The starting design was a 126-residue nanobody modelled against a cold-shock DNA-binding domain protein from Aerococcus. All structures and outcomes described here were computed, and none was tested in the laboratory.

Target sequence: MYQGILKSYDEKRGYGFIQVLHPYFEKEVFIHRTALQAADYEKMLVNDLLAFEIAWGQRGPQAVNVQ

Starting design: QVQLVESGGGSVQAGGSLRLSCAASGNISTIRVWGWFRQAPGKEREGVAALLLASGKTYYADSVKGRFTVSLDNAKNTVYLQMNSLKPEDTALYYCAALALNLSAPSGIQSLDTYWGQGTQVTVSA

A model of the two together, with the target as the first chain:
Amino acid sequence: MYQGILKSYDEKRGYGFIQVLHPYFEKEVFIHRTALQAADYEKMLVNDLLAFEIAWGQRGPQAVNVQ
Amino acid sequence: QVQLVESGGGSVQAGGSLRLSCAASGNISTIRVWGWFRQAPGKEREGVAALLLASGKTYYADSVKGRFTVSLDNAKNTVYLQMNSLKPEDTALYYCAALALNLSAPSGIQSLDTYWGQGTQVTVSA
């Protein structure tokens, strides 16, 4: 389980990027709003702390199973 | 633009304590998250502690919970990391970070920029 901070969010396109805190910091992780909606996040605010898993695909890491 | 300067690093025996300081200057009113990160030789940088200003919540890595405390002195624009019960595995270069609002972001986009200090060395001997 990773933890990170929502660092950016584009409301029109429905995605953002997470700054990972631990265990690995170096890369920002993509997150789509559907992952946030499935976790009952009602308002998408940058600087929120998120817990998540990472799915690795051809386009890079993506946050899934957000808590 | 935010500038960060760390201080307070040094050498200490296991079981000892140190307090790190990070003074901010520039557009400090835009800061929303203060963070402490560390990097040990041969390892990736890791998040150690964070203070999320909007919620007042704190984050600590599992390896430091109960031993490290992050705090903010708003009057001095300085964040601290109190490190107690230090262990040799805490040896690392410690970095202060600030995530600050990007005031030039287009409408409909919320974004933070990350600013880093130069780091301060902490060495804990057995």
């Amino acid at each position: 389980m990773y933890q990170g901070i929502l660092k950016s969010y584009d409301e029109k396109r429905g995605y953002g990027f997470i700054q990972v805190l631990h265990p690995y910091f170096e890369k920002e992780v993509f997150i789509h709003r559907t992952a946030l909606q499935a976790a009952d996040y009602e308002k998408m605010l940058v600087n929120d702390l998120l817990a998540f898993e990472i799915a690795w695909g051809q386009r890079g890491p993506q946050a899934v199973n957000v808590q | 633009q935010v500038q960060l300067v760390e201080s307070g690093g040094g050498s200490v025996q296991a079981g000892g304590s140190l307090r790190l300081s990070c003074a901010a200057s520039g557009n400090i009113s835009t800061i929303r998250v203060w963070g402490w990160f560390r990097q040990a030789p041969g390892k990736e940088r890791e998040g150690v502690a964070a203070l999320l200003l909007a919620s007042g919540k704190t984050y600590y890595a599992d390896s430091v919970k109960g031993r490290f405390t992050v705090s903010l002195d708003n009057a001095k624009n300085t964040v601290y990391l109190q490190m107690n019960s230090l262990k040799p595995e805490d040896t690392a270069l410690y970095y202060c970070a600030a995530l600050a609002l990007n005031l030039s972001a287009p409408s409909g986009i919320q974004s933070l920029d990350t600013y880093w200090g130069q780091g301060t060395q902490v060495t804990v001997s057995a």

Residues are numbered sequentially along each chain, not by an antibody scheme. The binder's CDR3 ran alongside a target strand, with Gly108, Gln110 and Leu112 forming backbone hydrogen bonds to the target's Glu11, Tyr9 and Lys7, respectively. Binder Val33 and Leu99 rested on target Ile5. The framework also took part: Phe37 and the Gly47 backbone engaged target Leu21, and Glu46 hydrogen-bonded to target His22.

## Trial 1: V33P+L112V

In CDR1, Val33 had touched target Ile5 and Asn47, while the Leu112 side chain lay against target Lys7, Val46 and Asn47. The predicted effect of V33P+L112V was weaker target engagement than in the starting design, which was retained. No reliable binding pose emerged. Proline restricts the backbone and valine has a shorter reach than leucine, so either substitution could have disturbed the fit.

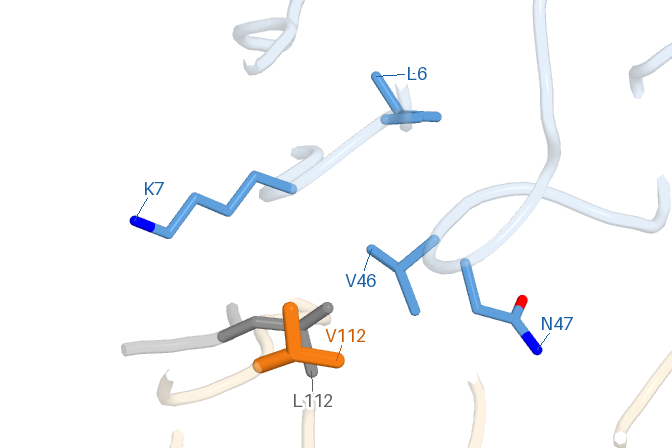
L112V beside target Lys7, Val46 and Asn47, with the old side chain in gray, the new one in orange and target residues in blue. These views use one predicted model apiece and draw its polar contacts as dashes; the text counts only contacts that most of the models share.

## Trial 2: Y59D

Tyr59, in CDR2, had rested on target Gln3 and Leu21. In terms of predicted binding, Y59D made the binder superior to the starting design, and it was carried forward. Asp59 contacted target Gln3, His22 and Leu49 and hydrogen-bonded to His22. Binder Ala61 and the Tyr60 backbone also reached that histidine, and Thr114 gained a hydrogen bond to target Gln19. The short carboxylate probably gave His22 a polar partner while letting the neighbouring backbone approach.

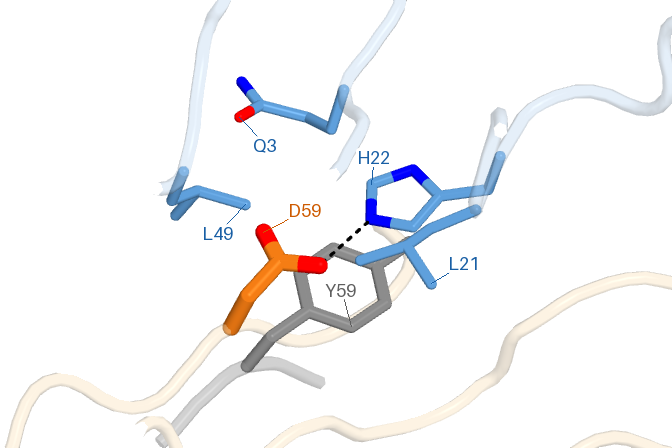
Y59D with target Gln3, Leu21, His22 and Leu49.

## Trial 3: D59E

D59E added one methylene to the aspartate that touched target Gln3, His22 and Leu49. Introduced into the binder, it severely compromised the predicted affinity, so Asp59 stayed. Glu59 kept only the Leu49 contact, and the links from binder Ala61 to His22 and Thr114 to Gln19 disappeared. Since the charge was unchanged, the site appeared to depend on precise placement of the carboxylate.

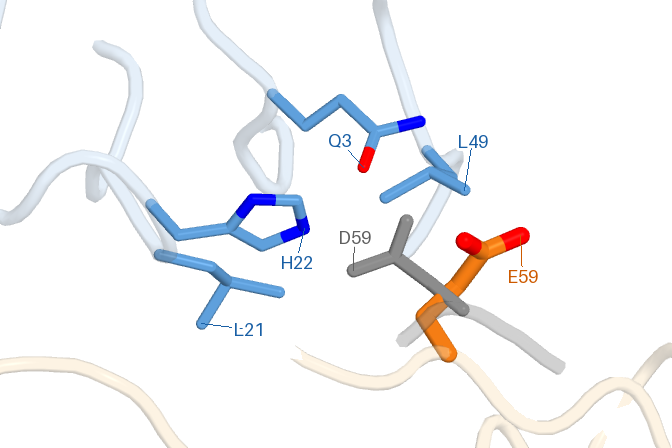
D59E with target Gln3, Leu21, His22 and Leu49.

## Trial 4: S111P

Ser111, in CDR3, had lain against target Ser8. Carrying S111P, the binder was impaired in modelled binding relative to the best design so far, and the substitution was dropped. Pro111 only grazed target Lys7 and Ser8, and binder Thr114 lost its hydrogen bond to Gln19. A rigid proline may have fitted poorly between two residues whose backbones paired with the target strand.

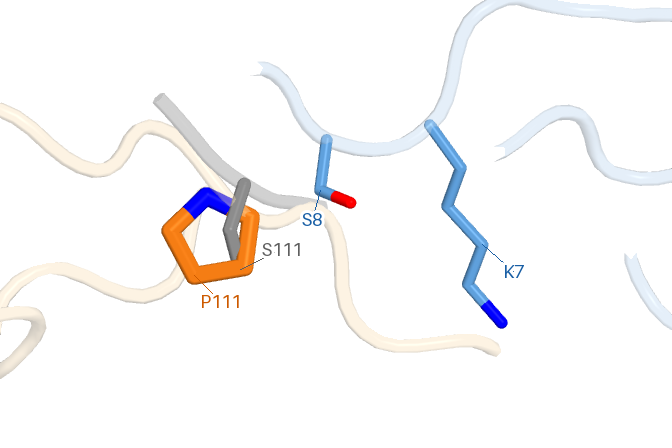
S111P next to target Lys7 and Ser8.

## Trial 5: I28T+D59Y

Ile28, in CDR1, had no persistent contact with the target, whereas Asp59 touched Gln3 and Leu49 and hydrogen-bonded to His22. Against the target, the I28T+D59Y variant was predicted to perform worse than the best design so far, and it was set aside. Thr28 likewise made no lasting contact. Tyr59 returned to target Gln3 and Leu21, and His22 regained its bond to binder Glu46 but lost binder residues 59 to 61. Because this reversed trial 2, D59Y was the likelier cause.

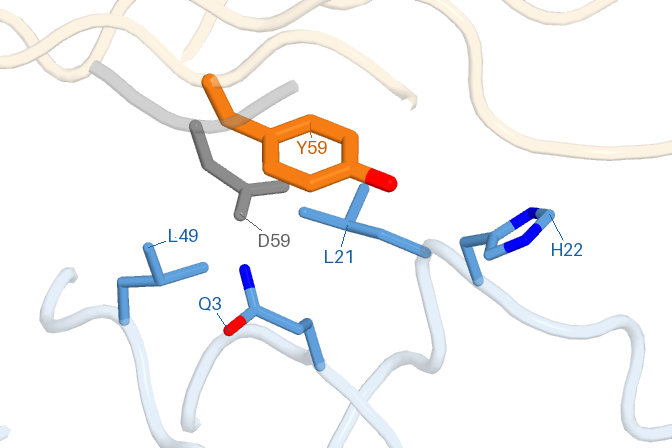
D59Y with target Gln3, Leu21, His22 and Leu49.

## Trial 6: A50W

Ala50, in CDR2, had only brushed target Leu21. With A50W, predicted affinity went down, and alanine was kept. Trp50 did settle against Leu21, but binder Phe37 lost its own contact there, while binder Val33 and Glu44 parted from target Asn47 and Tyr24, respectively. The bulky indole seemed to gain its place by displacing existing interactions.

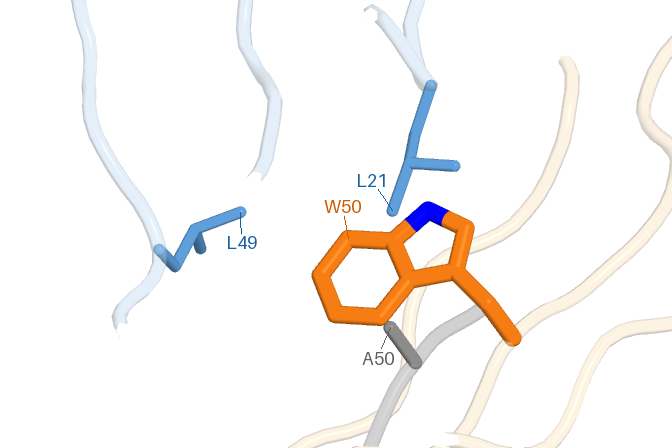
A50W near target Leu21 and Leu49.

## Trial 7: R32Y+S111T

Binder Arg32 had contacted target Asn47, and Ser111 had contacted target Ser8. The computed effect of R32Y+S111T was reduced engagement relative to the best design so far, so neither was kept. Both new residues retained those partners, but hydrogen bonds from binder Gln110 to Glu11 and Thr114 to Gln19 were lost. The branched threonine may have shifted CDR3, although its effect could not be separated from that of the tyrosine.

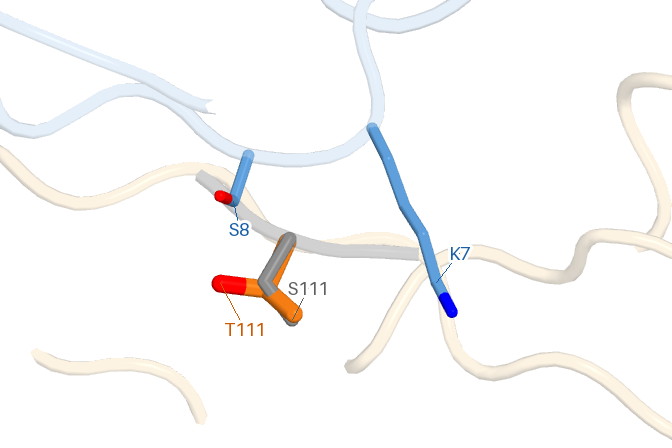
S111T next to target Lys7 and Ser8.

## Trial 8: L112R

Leu112 had paired with the backbone of target Lys7 and nestled among Lys7, Val46 and Asn47. In terms of expected binding, L112R made the binder far inferior to the best design so far, and it was discarded. The variant could not be placed on the target with confidence. A long, positively charged side chain was plausibly ill suited to a site flanked by a lysine and a hydrophobic valine.

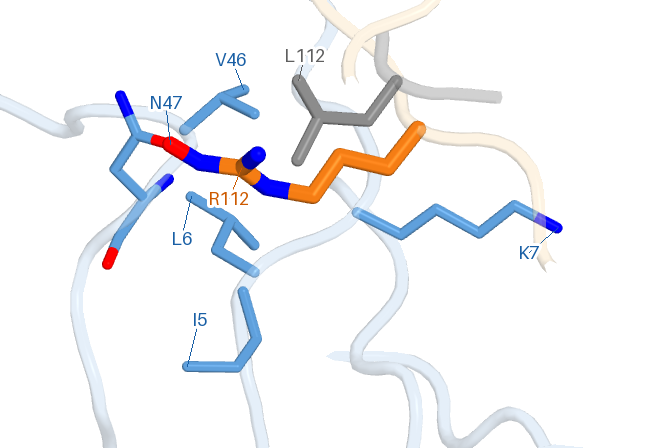
L112R among target Ile5, Leu6, Lys7, Val46 and Asn47.

## Trial 9: L99W

Leu99, in CDR3, had touched only target Ile5. Introduced into the binder, L99W gave an improved predicted affinity and joined Y59D in the best design so far. Trp99 spanned target Ile5, Gln19 and Leu21, although binder Leu52 left Ile5 and Thr114 lost its bond to Gln19. The broad ring probably covered this largely hydrophobic strand surface more fully than leucine could, outweighing those losses.

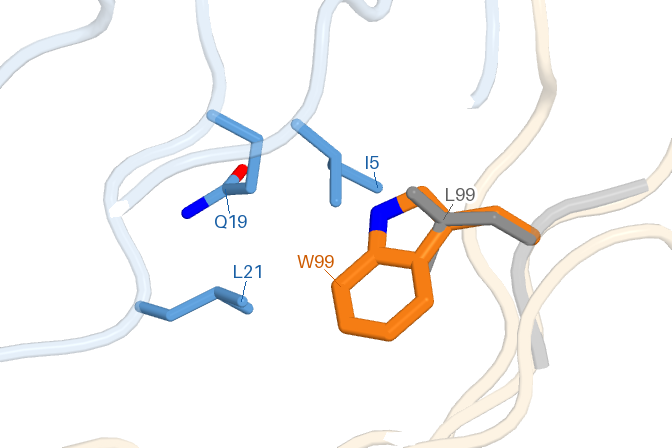
L99W with target Ile5, Gln19 and Leu21.

## Trial 10: A50K

A50K replaced the alanine that sat just within reach of target Leu21. Carrying it, the binder was greatly impaired in predicted binding, and Ala50 again remained. No dependable pose was obtained. Together with the tryptophan result, this suggested that the position had little room, with burial of a charge beside Leu21 a possible further cost.

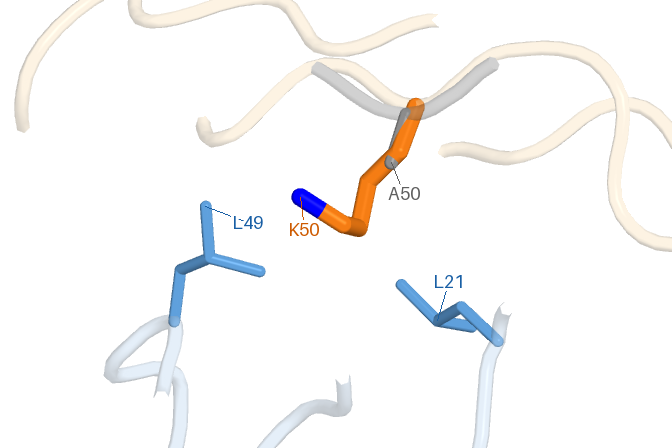
A50K near target Leu21 and Leu49.

## Trial 11: L52Y+L112G

Leu52, in CDR2, had lain against target Asp48 and Leu49, and Leu112 against target Lys7, Val46 and Asn47. The L52Y+L112G variant was predicted to perform far worse than the best design so far and was not retained. Tyr52 added a contact with target Ile5, and binder Trp99 and Thr114 gained hydrogen bonds to Gln19, but Gly112 kept only the backbone bond to Lys7. Lost packing and a more flexible CDR3 offered a plausible explanation, though neither substitution was tried alone.

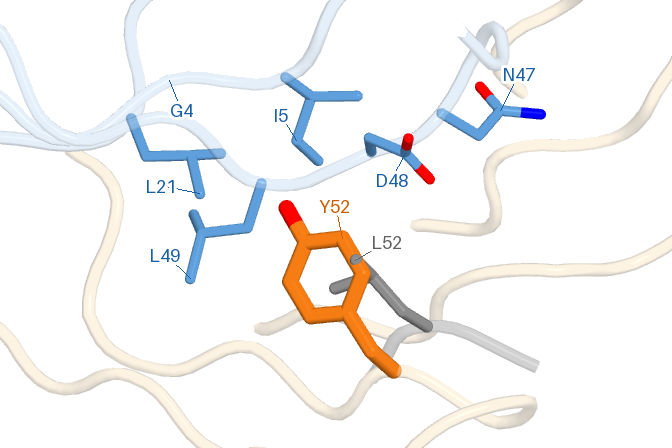
L52Y with target Ile5, Asn47, Asp48 and Leu49.

## Trial 12: L52E+Q110R

Leu52 had touched target Asp48 and Leu49. Gln110, besides pairing with target Tyr9, had rested on Val46 and hydrogen-bonded to Glu11 and the backbones of Met44 and Val46. With L52E+Q110R, predicted affinity went up, and both substitutions were carried forward.

Arg110 kept the Tyr9 pairing and exchanged the other contacts for a salt bridge with target Asp48. Glu52 contacted target Asn47 and Leu49 and hydrogen-bonded to the Asp48 backbone, which brought two negative charges close together. Binder Trp99 gained contact with Lys7 and a hydrogen bond to Gln19, while binder Arg32 and Val33 left Asn47. The arginine may have offset the repulsion between the acids, but the improvement could be assigned only to the pair.

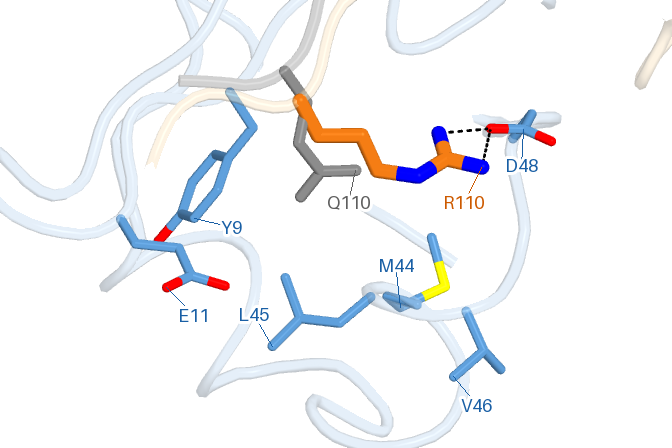
Q110R with target Tyr9, Glu11, Met44, Val46 and Asp48.

## Trial 13: S55G+S111A

Ser55, in CDR2, had made marginal contact with target Asn47, and Ser111 still lay on target Ser8. The modelled effect of S55G+S111A was reduced engagement, so both serines stayed. Gly55 had no stable contact, and Ala111 merely skimmed target Lys7 and Ser8. Binder Trp99 lost its hold on Gln19, and the framework contacts around target Tyr24 rearranged. Trimming the side chains may have loosened the loops, though the share of each was unresolved.

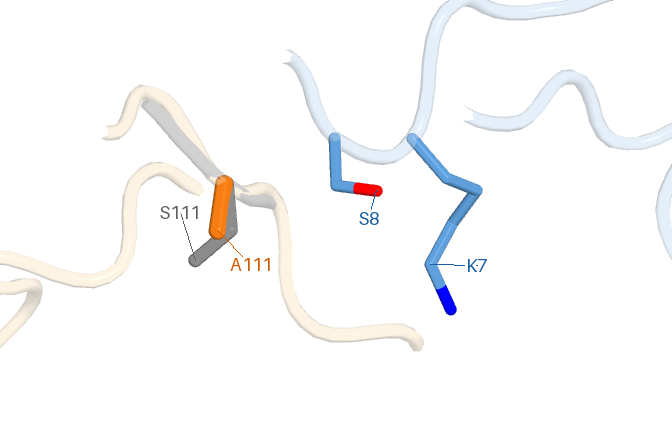
S111A next to target Lys7 and Ser8.

## Trial 14: L112N

In the best design so far, Leu112 retained only its backbone hydrogen bond to target Lys7. Introduced into this binder, L112N compromised the predicted affinity and was not adopted. Asn112 preserved that bond, but binder Trp99 lost contact with Lys7. The contacts at position 112 did not explain the decline, which may have been indirect.

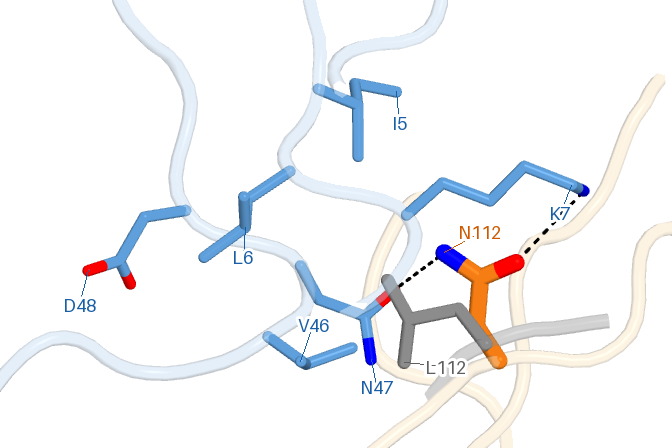
L112N among target Leu6, Lys7, Val46, Asn47 and Asp48.

## Trial 15: I109V+L112N

Ile109, in CDR3, had rested on target Asp10, while Leu112 paired with target Lys7. Carrying I109V+L112N, the binder was severely impaired in predicted binding relative to the best design so far, which stood. No trustworthy pose was found. The decline exceeded that of L112N alone, suggesting that the extra methyl group of Ile109 helped seat CDR3, at least when Asn112 was present.

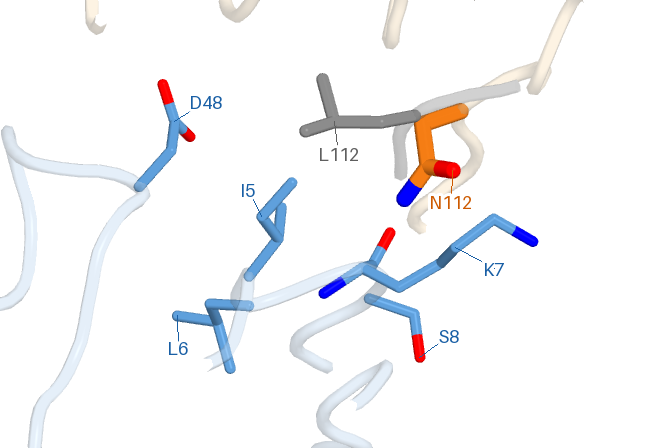
L112N, with the variant overlaid on the earlier design's pose, near target Leu6, Lys7, Ser8 and Asp48.

## Trial 16: S111Q+L112N

Ser111 had contacted target Ser8, next to the backbone bond between Leu112 and target Lys7. Against the target, the S111Q+L112N variant was predicted to perform about on par with the best design so far and did not replace it. Gln111 touched Lys7 and Ser8 only lightly. Asn112 kept its backbone pairing and added hydrogen bonds to target Lys7, Asp48 and the Leu6 backbone, although binder Trp99 again left Lys7. Comparison with trial 14 suggested that Gln111 compensated for L112N, perhaps by letting the asparagine reach polar partners.

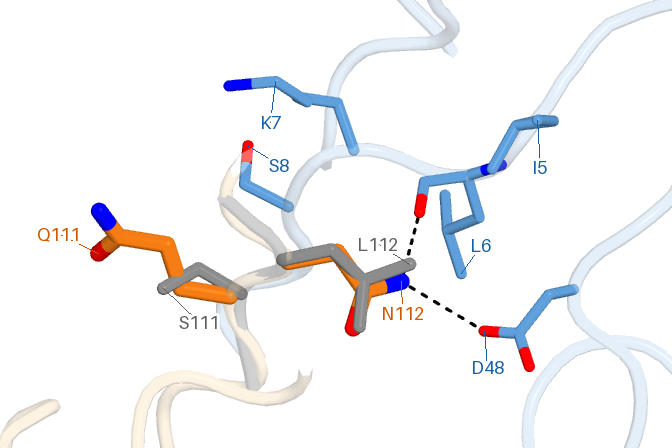
S111Q+L112N with target Leu6, Lys7, Ser8 and Asp48.

## The resulting design and the target's preferences

The best design overall, from trial 12, carried L52E+Y59D+L99W+Q110R. It was predicted to bind far better than the starting design, with moderate confidence in the modelled interface.

Final design: QVQLVESGGGSVQAGGSLRLSCAASGNISTIRVWGWFRQAPGKEREGVAALELASGKTDYADSVKGRFTVSLDNAKNTVYLQMNSLKPEDTALYYCAAWALNLSAPSGIRSLDTYWGQGTQVTVSA

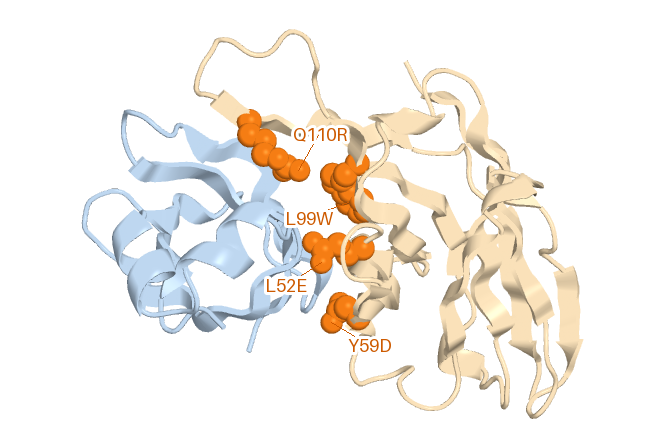
The whole final complex, with the target in pale blue, the binder in pale orange and the side chains of L52E+Y59D+L99W+Q110R as orange spheres.

The predictions favored a binder anchored by backbone pairing, from CDR3 positions 108, 110 and 112 to target Glu11, Tyr9 and Lys7, and from framework Gly47 to target Leu21. Around these anchors, they favored a short acid at 59 for target His22, a broad aromatic ring at 99 across target Ile5, Gln19 and Leu21, and Arg110 together with Glu52 around target Asp48. Position 50 was best left small, and Ile109, Ser111 and Leu112 were best retained, although Gln111 with Asn112 was a comparable alternative.

They disfavored glutamate or tyrosine at 59, large side chains at 50, proline at 111, and arginine or an unaccompanied asparagine at 112. Valine and glycine at 112 also fared poorly, though each was tried only alongside another substitution. Bulk and charge thus appeared useful only where the target offered both space and a suitable partner.